Designing a minibinder against a Clostridial ribonuclease P protein

An exposed β-strand flanked by charged and aromatic side chains poses a mixed chemical problem: a partner must satisfy backbone hydrogen bonds, cover nonpolar surface and accommodate charges that are comfortable in water. The site considered here, on the ribonuclease P protein component from Clostridia, was of this kind. All structures and outcomes below were computed, and none was checked by experiment.

Target sequence: MNKKQRLRKNSDFRRVYNRGKSLASFSLVLYYYPNKENIDYNRFGFSISKKIGKAVVRNKLKRRLREIMRLKTDLKKGYDLVIIVRRPAVNLDYAELRGEVDKLLKRAGLLEKEG

Starting minibinder, 77 residues: SAEEIVFRVFQMFMADINDFLDRNPGATVEAYPFKDENGKYKLGAKVYDENGKQIPSKEIDEKREALQKLLDELLAQ

The predicted pose of the binder on its target:
Amino acid sequence: MNKKQRLRKNSDFRRVYNRGKSLASFSLVLYYYPNKENIDYNRFGFSISKKIGKAVVRNKLKRRLREIMRLKTDLKKGYDLVIIVRRPAVNLDYAELRGEVDKLLKRAGLLEKEG
Amino acid sequence: SAEEIVFRVFQMFMADINDFLDRNPGATVEAYPFKDENGKYKLGAKVYDENGKQIPSKEIDEKREALQKLLDELLAQ
């Protein structure tokens, strides 16, 4: 995931949280909001509270989520997305975590039918 | 500011939604702040079952309504 695809500024996170839609499930919360300035790509933020676990656990979850999103070739472009990890996600393997992400993206209408 | 108040109340709503999801792990909840046709700040929600079907939820509706009242009171100050 390159620098352009990282949601970095506090103001950009706040815009997504304040204006975006959220989809919350047992394991994950997805916030998303259209980014009119960057219609050709998406930006991603990942929020993993210290309550989730030790740094090694949190860093592992973050790496997995970045890889899942990097490999999503059917994701609609032009959105700022934030994925918040809830405690049950710690117990998911990679395929299960990917499945939970895919479920939220599909419900949000963010997946294209063709690549 | 009004936007800060809306954000704070919306985070309280998300906390209630998270509590709901701990007891209803098959559910998904869509939630969002918005302005209605009169410019009033509102809290919206939709609940989906484990099959992705939208369903009513008394618990989510009651939490949304209570927090809508709080939002209205805070914005009137």
């Amino acid at each position: 995931m390159n620098k352009k695809q990282r949601l970095r500024k506090n103001s950009d996170f706040r815009r997504v949280y304040n204006r975006g839609k959220s989809l919350a499930s047992f394991s994950l919360v997805l916030y998303y909001y259209p980014n009119k300035e960057n219609i050709d790509y998406n930006r991603f933020g990942f929020s993993i509270s210290k309550k989730i676990g030790k740094a090694v656990v949190r860093n592992k979850l973050k790496r997995r989520l970045r890889e899942i999103m990097r490999l999503k070739t059917d994701l609609k472009k032009g959105y700022d997305l934030v994925i918040i990890v809830r405690r049950p996600a710690v117990n998911l393997d990679y395929a299960e975590l990917r499945g939970e992400v895919d479920k939220l993206l599909k419900r949000a209408g963010l997946l294209e039918k063709e690549g | 500011s009004a936007e800060e108040i809306v954000f704070r109340v919306f985070q309280m709503f998300m906390a209630d939604i998270n509590d709901f999801l701990d007891r209803n792990p098959g559910a998904t909840v869509e939630a969002y702040p918005f302005k209605d046709e009169n410019g009033k700040y509102k809290l919206g929600a939709k609940v989906y079952d484990e099959n992705g079907k939208q369903i009513p939820s008394k618990e989510i509706d009651e939490k949304r309504e209570a927090l809508q009242k709080l939002l209205d009171e805070l914005l009137a100050q």

At the start, the binder's first strand paired with the target's strand, with backbone hydrogen bonds from binder Val29 to target Ala24 and from binder Ala31 to target Ser22. Its first helix lay alongside, reaching from target Asn18 to target Arg86. Each trial mutated the best binder so far, called the template, and was compared with it.

Trial 1 combined Asn18Asp in the first helix with Thr28Ile in the first strand, and was predicted to strengthen binding. Binder Asn18 had hydrogen-bonded to target Arg86; aspartate formed a salt bridge with it and kept the backbone hydrogen bond. Position 28 gave up its hydrogen bond and packing with target Arg107 to rest against target Leu104, while the backbone of binder Gly52 bonded to that arginine. Either charge pairing or nonpolar contact could have helped, and both mutations entered the template.

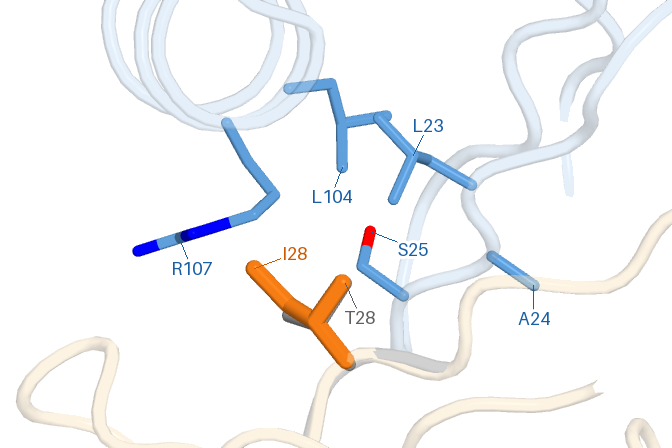
Thr28Ile, with the old side chain in gray, the new one in orange, and target residues including Leu23, Leu104 and Arg107 in blue. Only one of the repeated predictions is pictured each time, with dashes for its possible hydrogen bonds; some don't hold up in repeat predictions, and the text doesn't count them.

In trial 2, Glu30Asp in the first strand was predicted to weaken binding greatly. Glutamate had formed a salt bridge with target Lys21 and lain against target Leu23. The variant could not be placed reliably on the target, so its contacts were unknown. Since the charge was unchanged, the shorter reach of aspartate was a plausible cause.

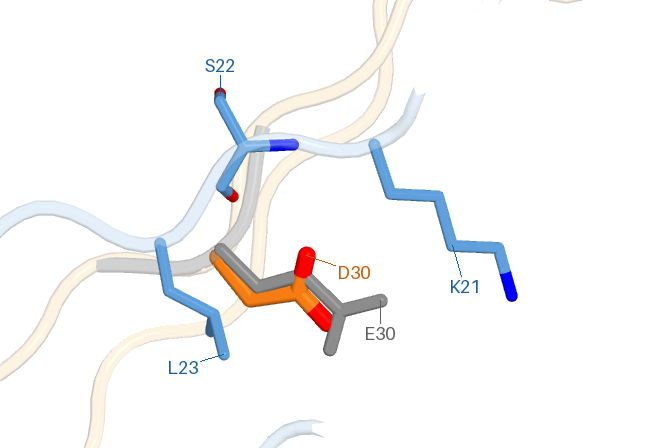
Glu30Asp beside target Lys21, Ser22 and Leu23.

Trial 3, Asp22Leu in the first helix, was predicted to impair binding. Aspartate had made a salt bridge with target Arg86, whereas leucine only grazed target Phe26. So marginal a nonpolar contact apparently could not repay the lost charge pair, and the template kept Asp22.

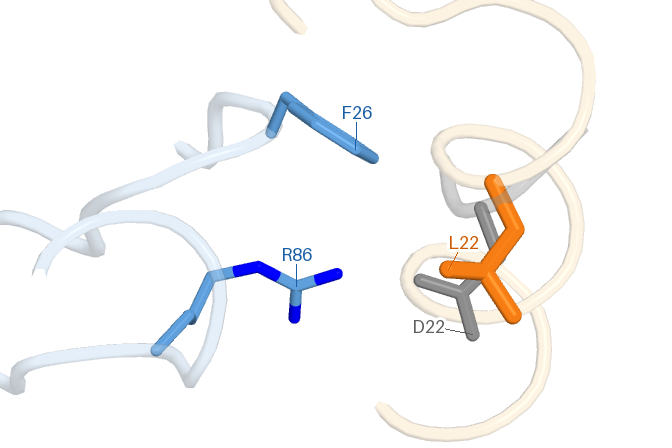
Asp22Leu with target Phe26 and Arg86.

Trial 4 paired Glu30Leu with Tyr48Ile in the second strand, and the prediction was weaker binding. Leucine still covered target Leu23 but could not form the salt bridge to target Lys21. Tyrosine had packed against target Arg107, which isoleucine scarcely reached. Binder Ile28 gained contact with that arginine, but binder Gly52 lost its bond to it, and binder Met14 lost its packing on target Ser22. Either mutation could have been responsible, and neither was kept.

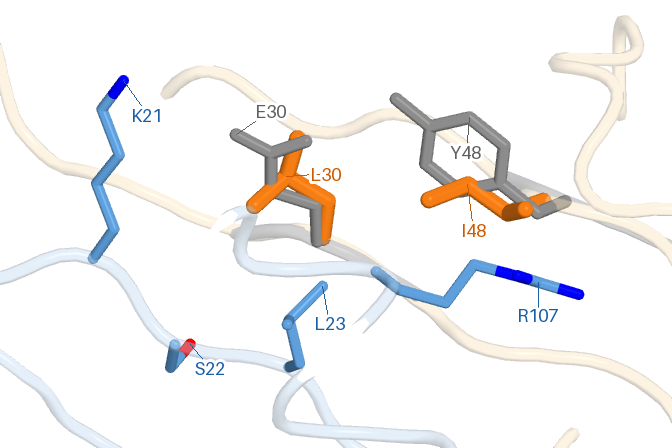
Glu30Leu and Tyr48Ile near target Lys21, Leu23 and Arg107.

Ile28Met, in trial 5, was predicted to leave binding about the same. Isoleucine had contacted target Leu104, while the longer methionine spread across target Leu23, Lys103, Leu104 and Arg107. The cost of ordering a flexible chain may have offset the wider coverage. Isoleucine stayed.

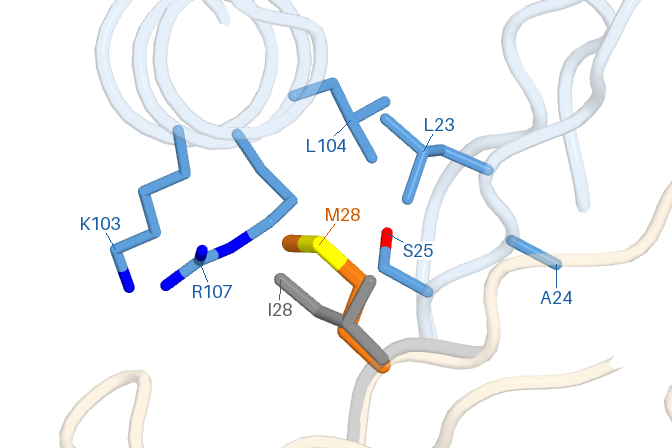
Ile28Met among target Leu23, Lys103, Leu104 and Arg107.

Trial 6 introduced Glu4Asp and Met14Ile, both in the first helix, and was predicted to impair binding severely. Binder Glu4 had no stable contact, and aspartate merely brushed target Arg14. Position 14 shifted its packing from target Ser22 to target Val29, and binder Ile28 picked up target Arg107. This trial alone could not apportion the loss, and both mutations were dropped.

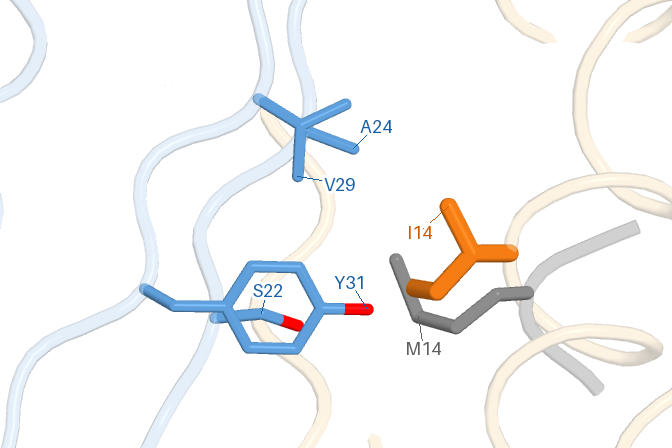
Met14Ile with target Ser22, Ala24, Val29 and Tyr31.

Trial 7 made Met14Ile alone, which was predicted to weaken binding sharply. Where methionine had rested on target Ser22, isoleucine hardly touched that residue or target Tyr31. Binder Phe10 gained contact with the serine, but binder Asp18 lost its backbone bond to target Arg86. This mutation thus sufficed for a large loss, perhaps because a side chain branched next to the backbone fitted poorly here. The template retained methionine.

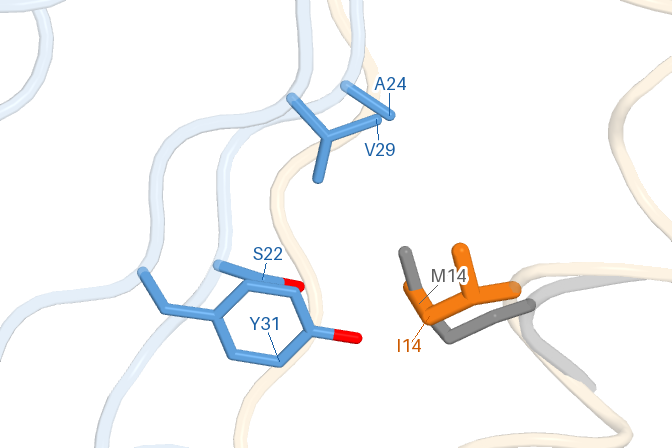
Met14Ile as a single mutation, facing target Ser22, Val29 and Tyr31.

In trial 8, the loop mutations Pro25Phe and Gly52Gln were predicted to impair binding greatly. Proline had sat against target Phe26, which phenylalanine only skimmed. Glutamine preserved the backbone bond to target Arg107 and added side-chain hydrogen bonding and packing there. Proline and glycine both have unusual backbone preferences, so disturbed loop geometry may have outweighed the new contacts. The pair was discarded.

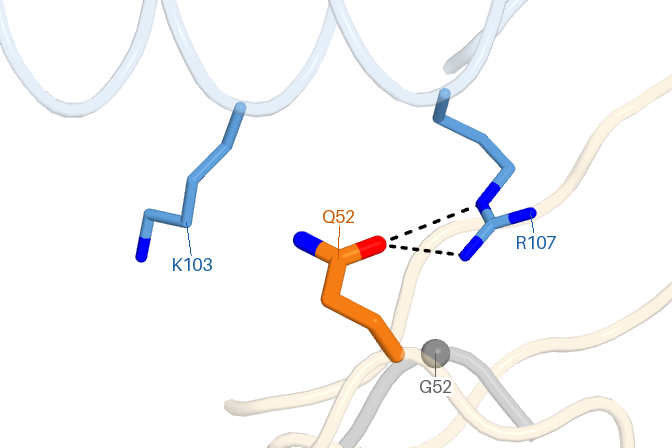
Gly52Gln next to target Lys103 and Arg107.

Val29Lys and Ala31Gln, made together in trial 9, were predicted to weaken binding drastically. The original residues had supplied the backbone pairing with target Ala24 and Ser22, and the variant had no dependable bound arrangement. Long polar side chains may have crowded the strand junction or unsettled the binder's own core. The template was unchanged.

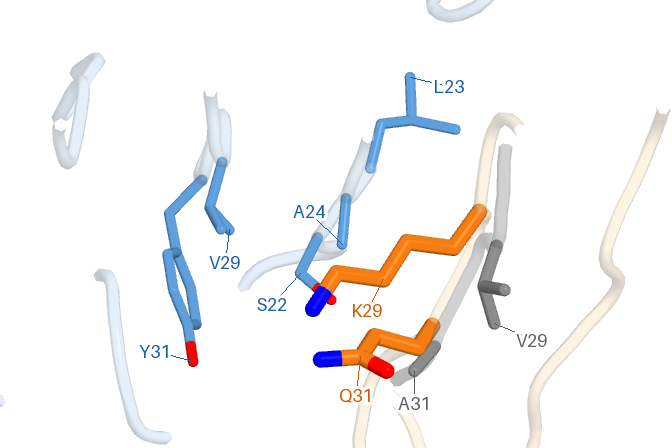
Val29Lys and Ala31Gln overlaid on the template's pose, with target Ser22, Leu23 and Ala24.

Trial 10 joined Leu21Val in the first helix to Ala27Leu in the following loop, and was predicted to improve binding. Valine kept leucine's packing against target Ala24 and Ser25 but not against target Arg86. Position 27 touched target Ala24 and Ser25 only lightly before and after, and lost a faint contact with target Phe26. These contacts did not explain the gain. Both mutations were carried forward.

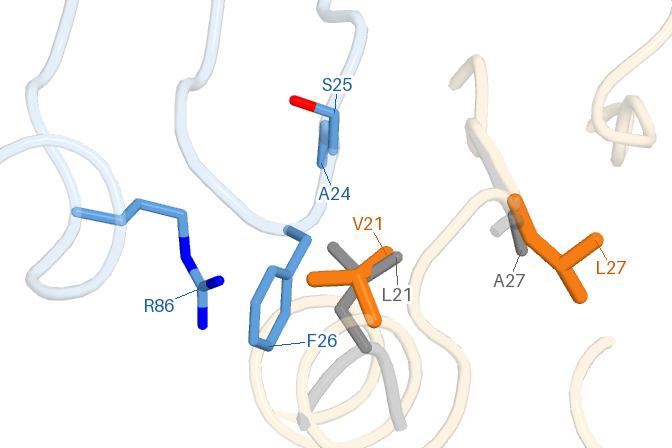
Leu21Val and Ala27Leu near target Ala24, Ser25, Phe26 and Arg86.

For Asp18Glu with Ala31Thr, in trial 11, predicted binding was essentially unchanged. Glutamate maintained the salt bridge and backbone bond to target Arg86 and added packing. Threonine preserved the strand pairing with target Ser22, with its hydroxyl bonding to that serine in place of a further backbone bond. Binder Val21 lost contact with target Ala24. These modest substitutions seemed tolerable together but were not adopted.

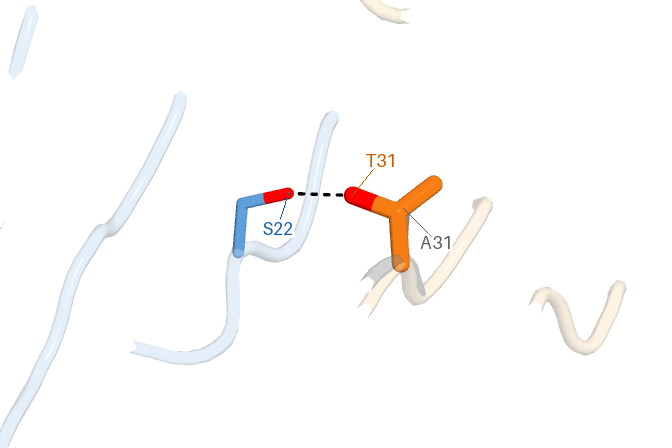
Ala31Thr opposite target Ser22.

Trial 12, Phe10Tyr in the first helix, was predicted to strengthen binding. In the template, phenylalanine had made only glancing contact with target Tyr17, Ser22 and Tyr31. Tyrosine packed against target Asn18 and Tyr31 and hydrogen-bonded to target Ser22 and the backbone of target Gly20. Nearby, binder Gln11 gained hydrogen bonds to target Tyr31 and the backbone of target Tyr17, and binder Met14 settled against target Tyr31. The added hydroxyl, able both to donate and to accept, probably anchored the ring and helped seat its neighbors. Tyr10 joined the template.

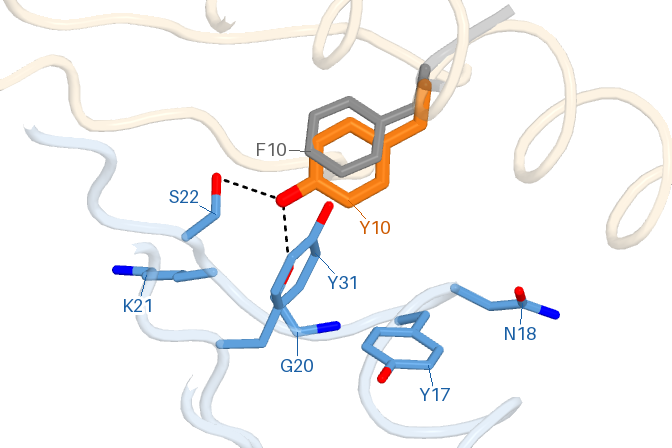
Phe10Tyr among target Tyr17, Asn18, Gly20, Ser22 and Tyr31.

In trial 13, Met14Gln and Asp18Gln were predicted to make little difference to binding. Binder Gln14 kept the contact with target Tyr31 and hydrogen-bonded to target Ser22 instead of packing on it. Binder Gln18 traded the salt bridge with target Arg86 for packing, keeping the backbone bond. Binder Ile28 gained target Arg107, while binder Val21 lost target Ala24. Glutamine may have mimicked methionine's slender shape, though opposing effects could also have cancelled. The template stood.

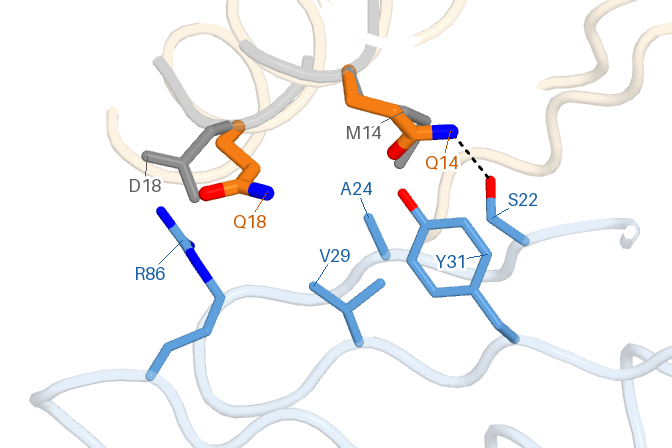
Met14Gln and Asp18Gln with target Ser22, Tyr31 and Arg86.

Trial 14 combined Val21Asp with Pro33Asp in the first strand, and was predicted to impair binding severely. Valine had covered target Ala24 and Ser25, and proline had leaned on target Arg19; no trustworthy placement emerged for the variant. Stripping water from a carboxylate at position 21 could have been costly, but the mutations were not separated. Neither was retained.

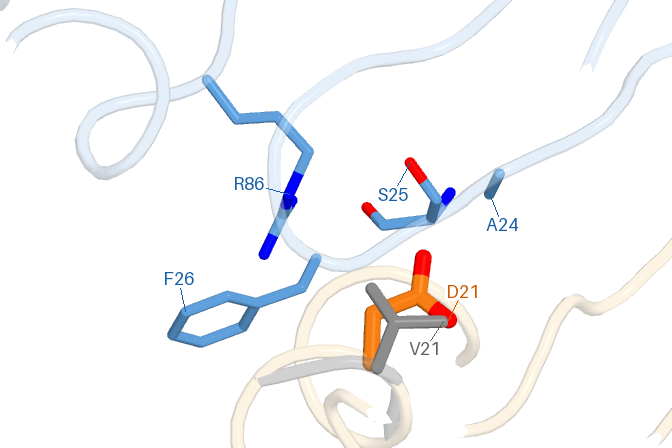
Val21Asp superimposed on the template's pose, near target Ala24, Ser25, Phe26 and Arg86.

Gln11Met and Ile28Trp, in trial 15, were predicted to weaken binding greatly. Methionine lost glutamine's hydrogen bonds to target Tyr17 and Tyr31 and barely reached either. Tryptophan extended isoleucine's contacts with target Leu23 and Leu104 to target Ser25, Lys103 and Arg107, while binder Glu30 lost its hold on target Leu23. Missing hydrogen bonds, excess bulk or both could account for the result, and the pair was set aside.

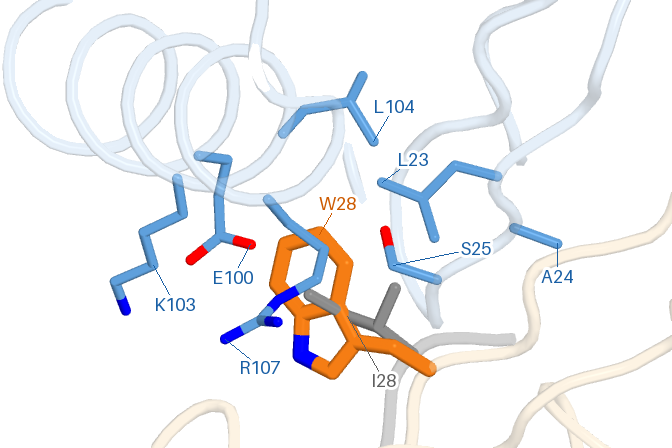
Ile28Trp among target Leu23, Ser25, Lys103, Leu104 and Arg107.

Trial 16, Pro33Lys, left predicted binding much as it was. In place of proline's contact with target Arg19, lysine packed on target Asn18 and hydrogen-bonded to the backbones of target Asn18 and Gly20. However, binder Tyr10 lost its bond to target Gly20 and its packing on target Tyr31, and binder Gln11 lost its bond to target Tyr17. The new interactions appeared merely to replace existing ones, and proline remained.

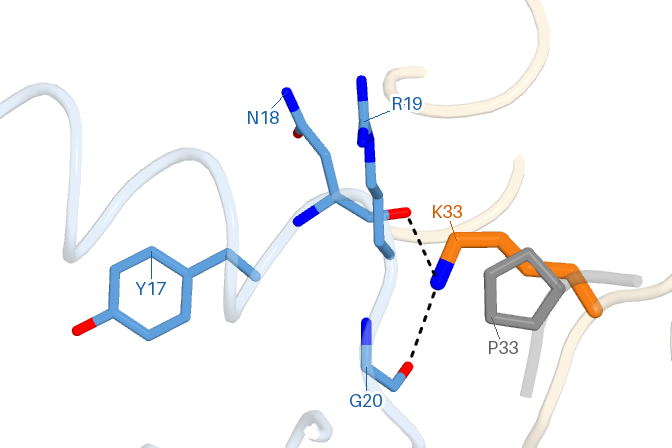
Pro33Lys beside target Tyr17, Asn18, Arg19 and Gly20.

In trial 17, Glu30Arg with Pro33Ala was predicted to impair binding drastically. In the template, glutamate had rested on target Leu23 and proline on target Arg19; the variant's position on the target was too uncertain to interpret. Repulsion between the new arginine and target Lys21 was one possible cause, although removing proline may have contributed. Neither mutation was kept.

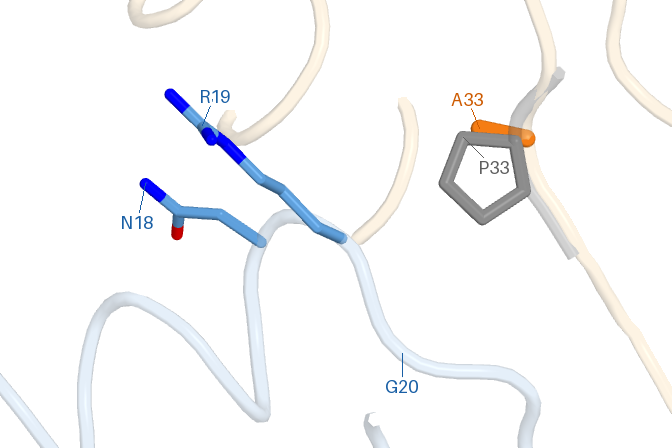
Pro33Ala laid onto the template's pose, with target Asn18, Arg19 and Gly20.

The best design overall was the template from trial 12, carrying Phe10Tyr, Asn18Asp, Leu21Val, Ala27Leu and Thr28Ile. Together these were predicted to improve binding greatly over the start, and the interface was modelled with confidence.

Final sequence: SAEEIVFRVYQMFMADIDDFVDRNPGLIVEAYPFKDENGKYKLGAKVYDENGKQIPSKEIDEKREALQKLLDELLAQ

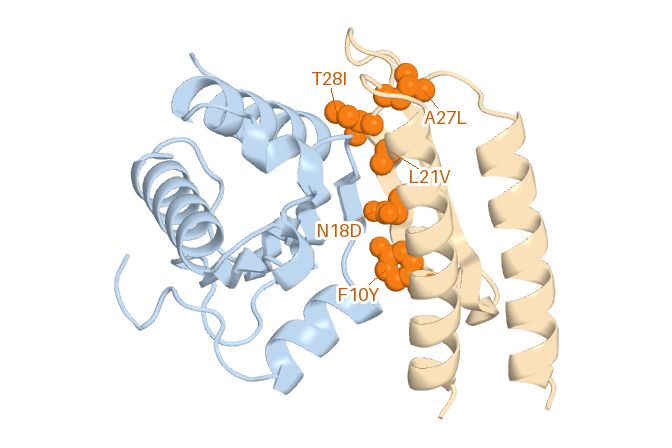
The whole final complex, with the target in pale blue, the binder in pale orange and the side chains that differ from the start as orange spheres.

The predictions favored a binder whose Val29 and Ala31 paired with the target's strand, with compact side chains at both positions. On the binder's helix they favored tyrosine at 10, the only gain traced to a single mutation, hydrogen-bonding glutamine at 11, and a slender residue such as methionine at 14. Acidic residues at binder positions 18 and 22 suited target Arg86, although glutamine at 18 was tolerated alongside glutamine at 14. Elsewhere on the binder, the preferred set included valine at 21 together with leucine at 27, a medium nonpolar residue at 28, glutamate at 30 and tyrosine at 48.

The predictions disfavored isoleucine at binder position 14, leucine at 22 and aspartate at 30. With less certainty, because the mutations came in pairs, they also argued against charge at 21, tryptophan at 28, long polar residues at 29 and 31, arginine at 30, and replacing the binder's Pro25 and Gly52. Overall they favored matched polar groups and closely fitting side chains over simply touching more of the target.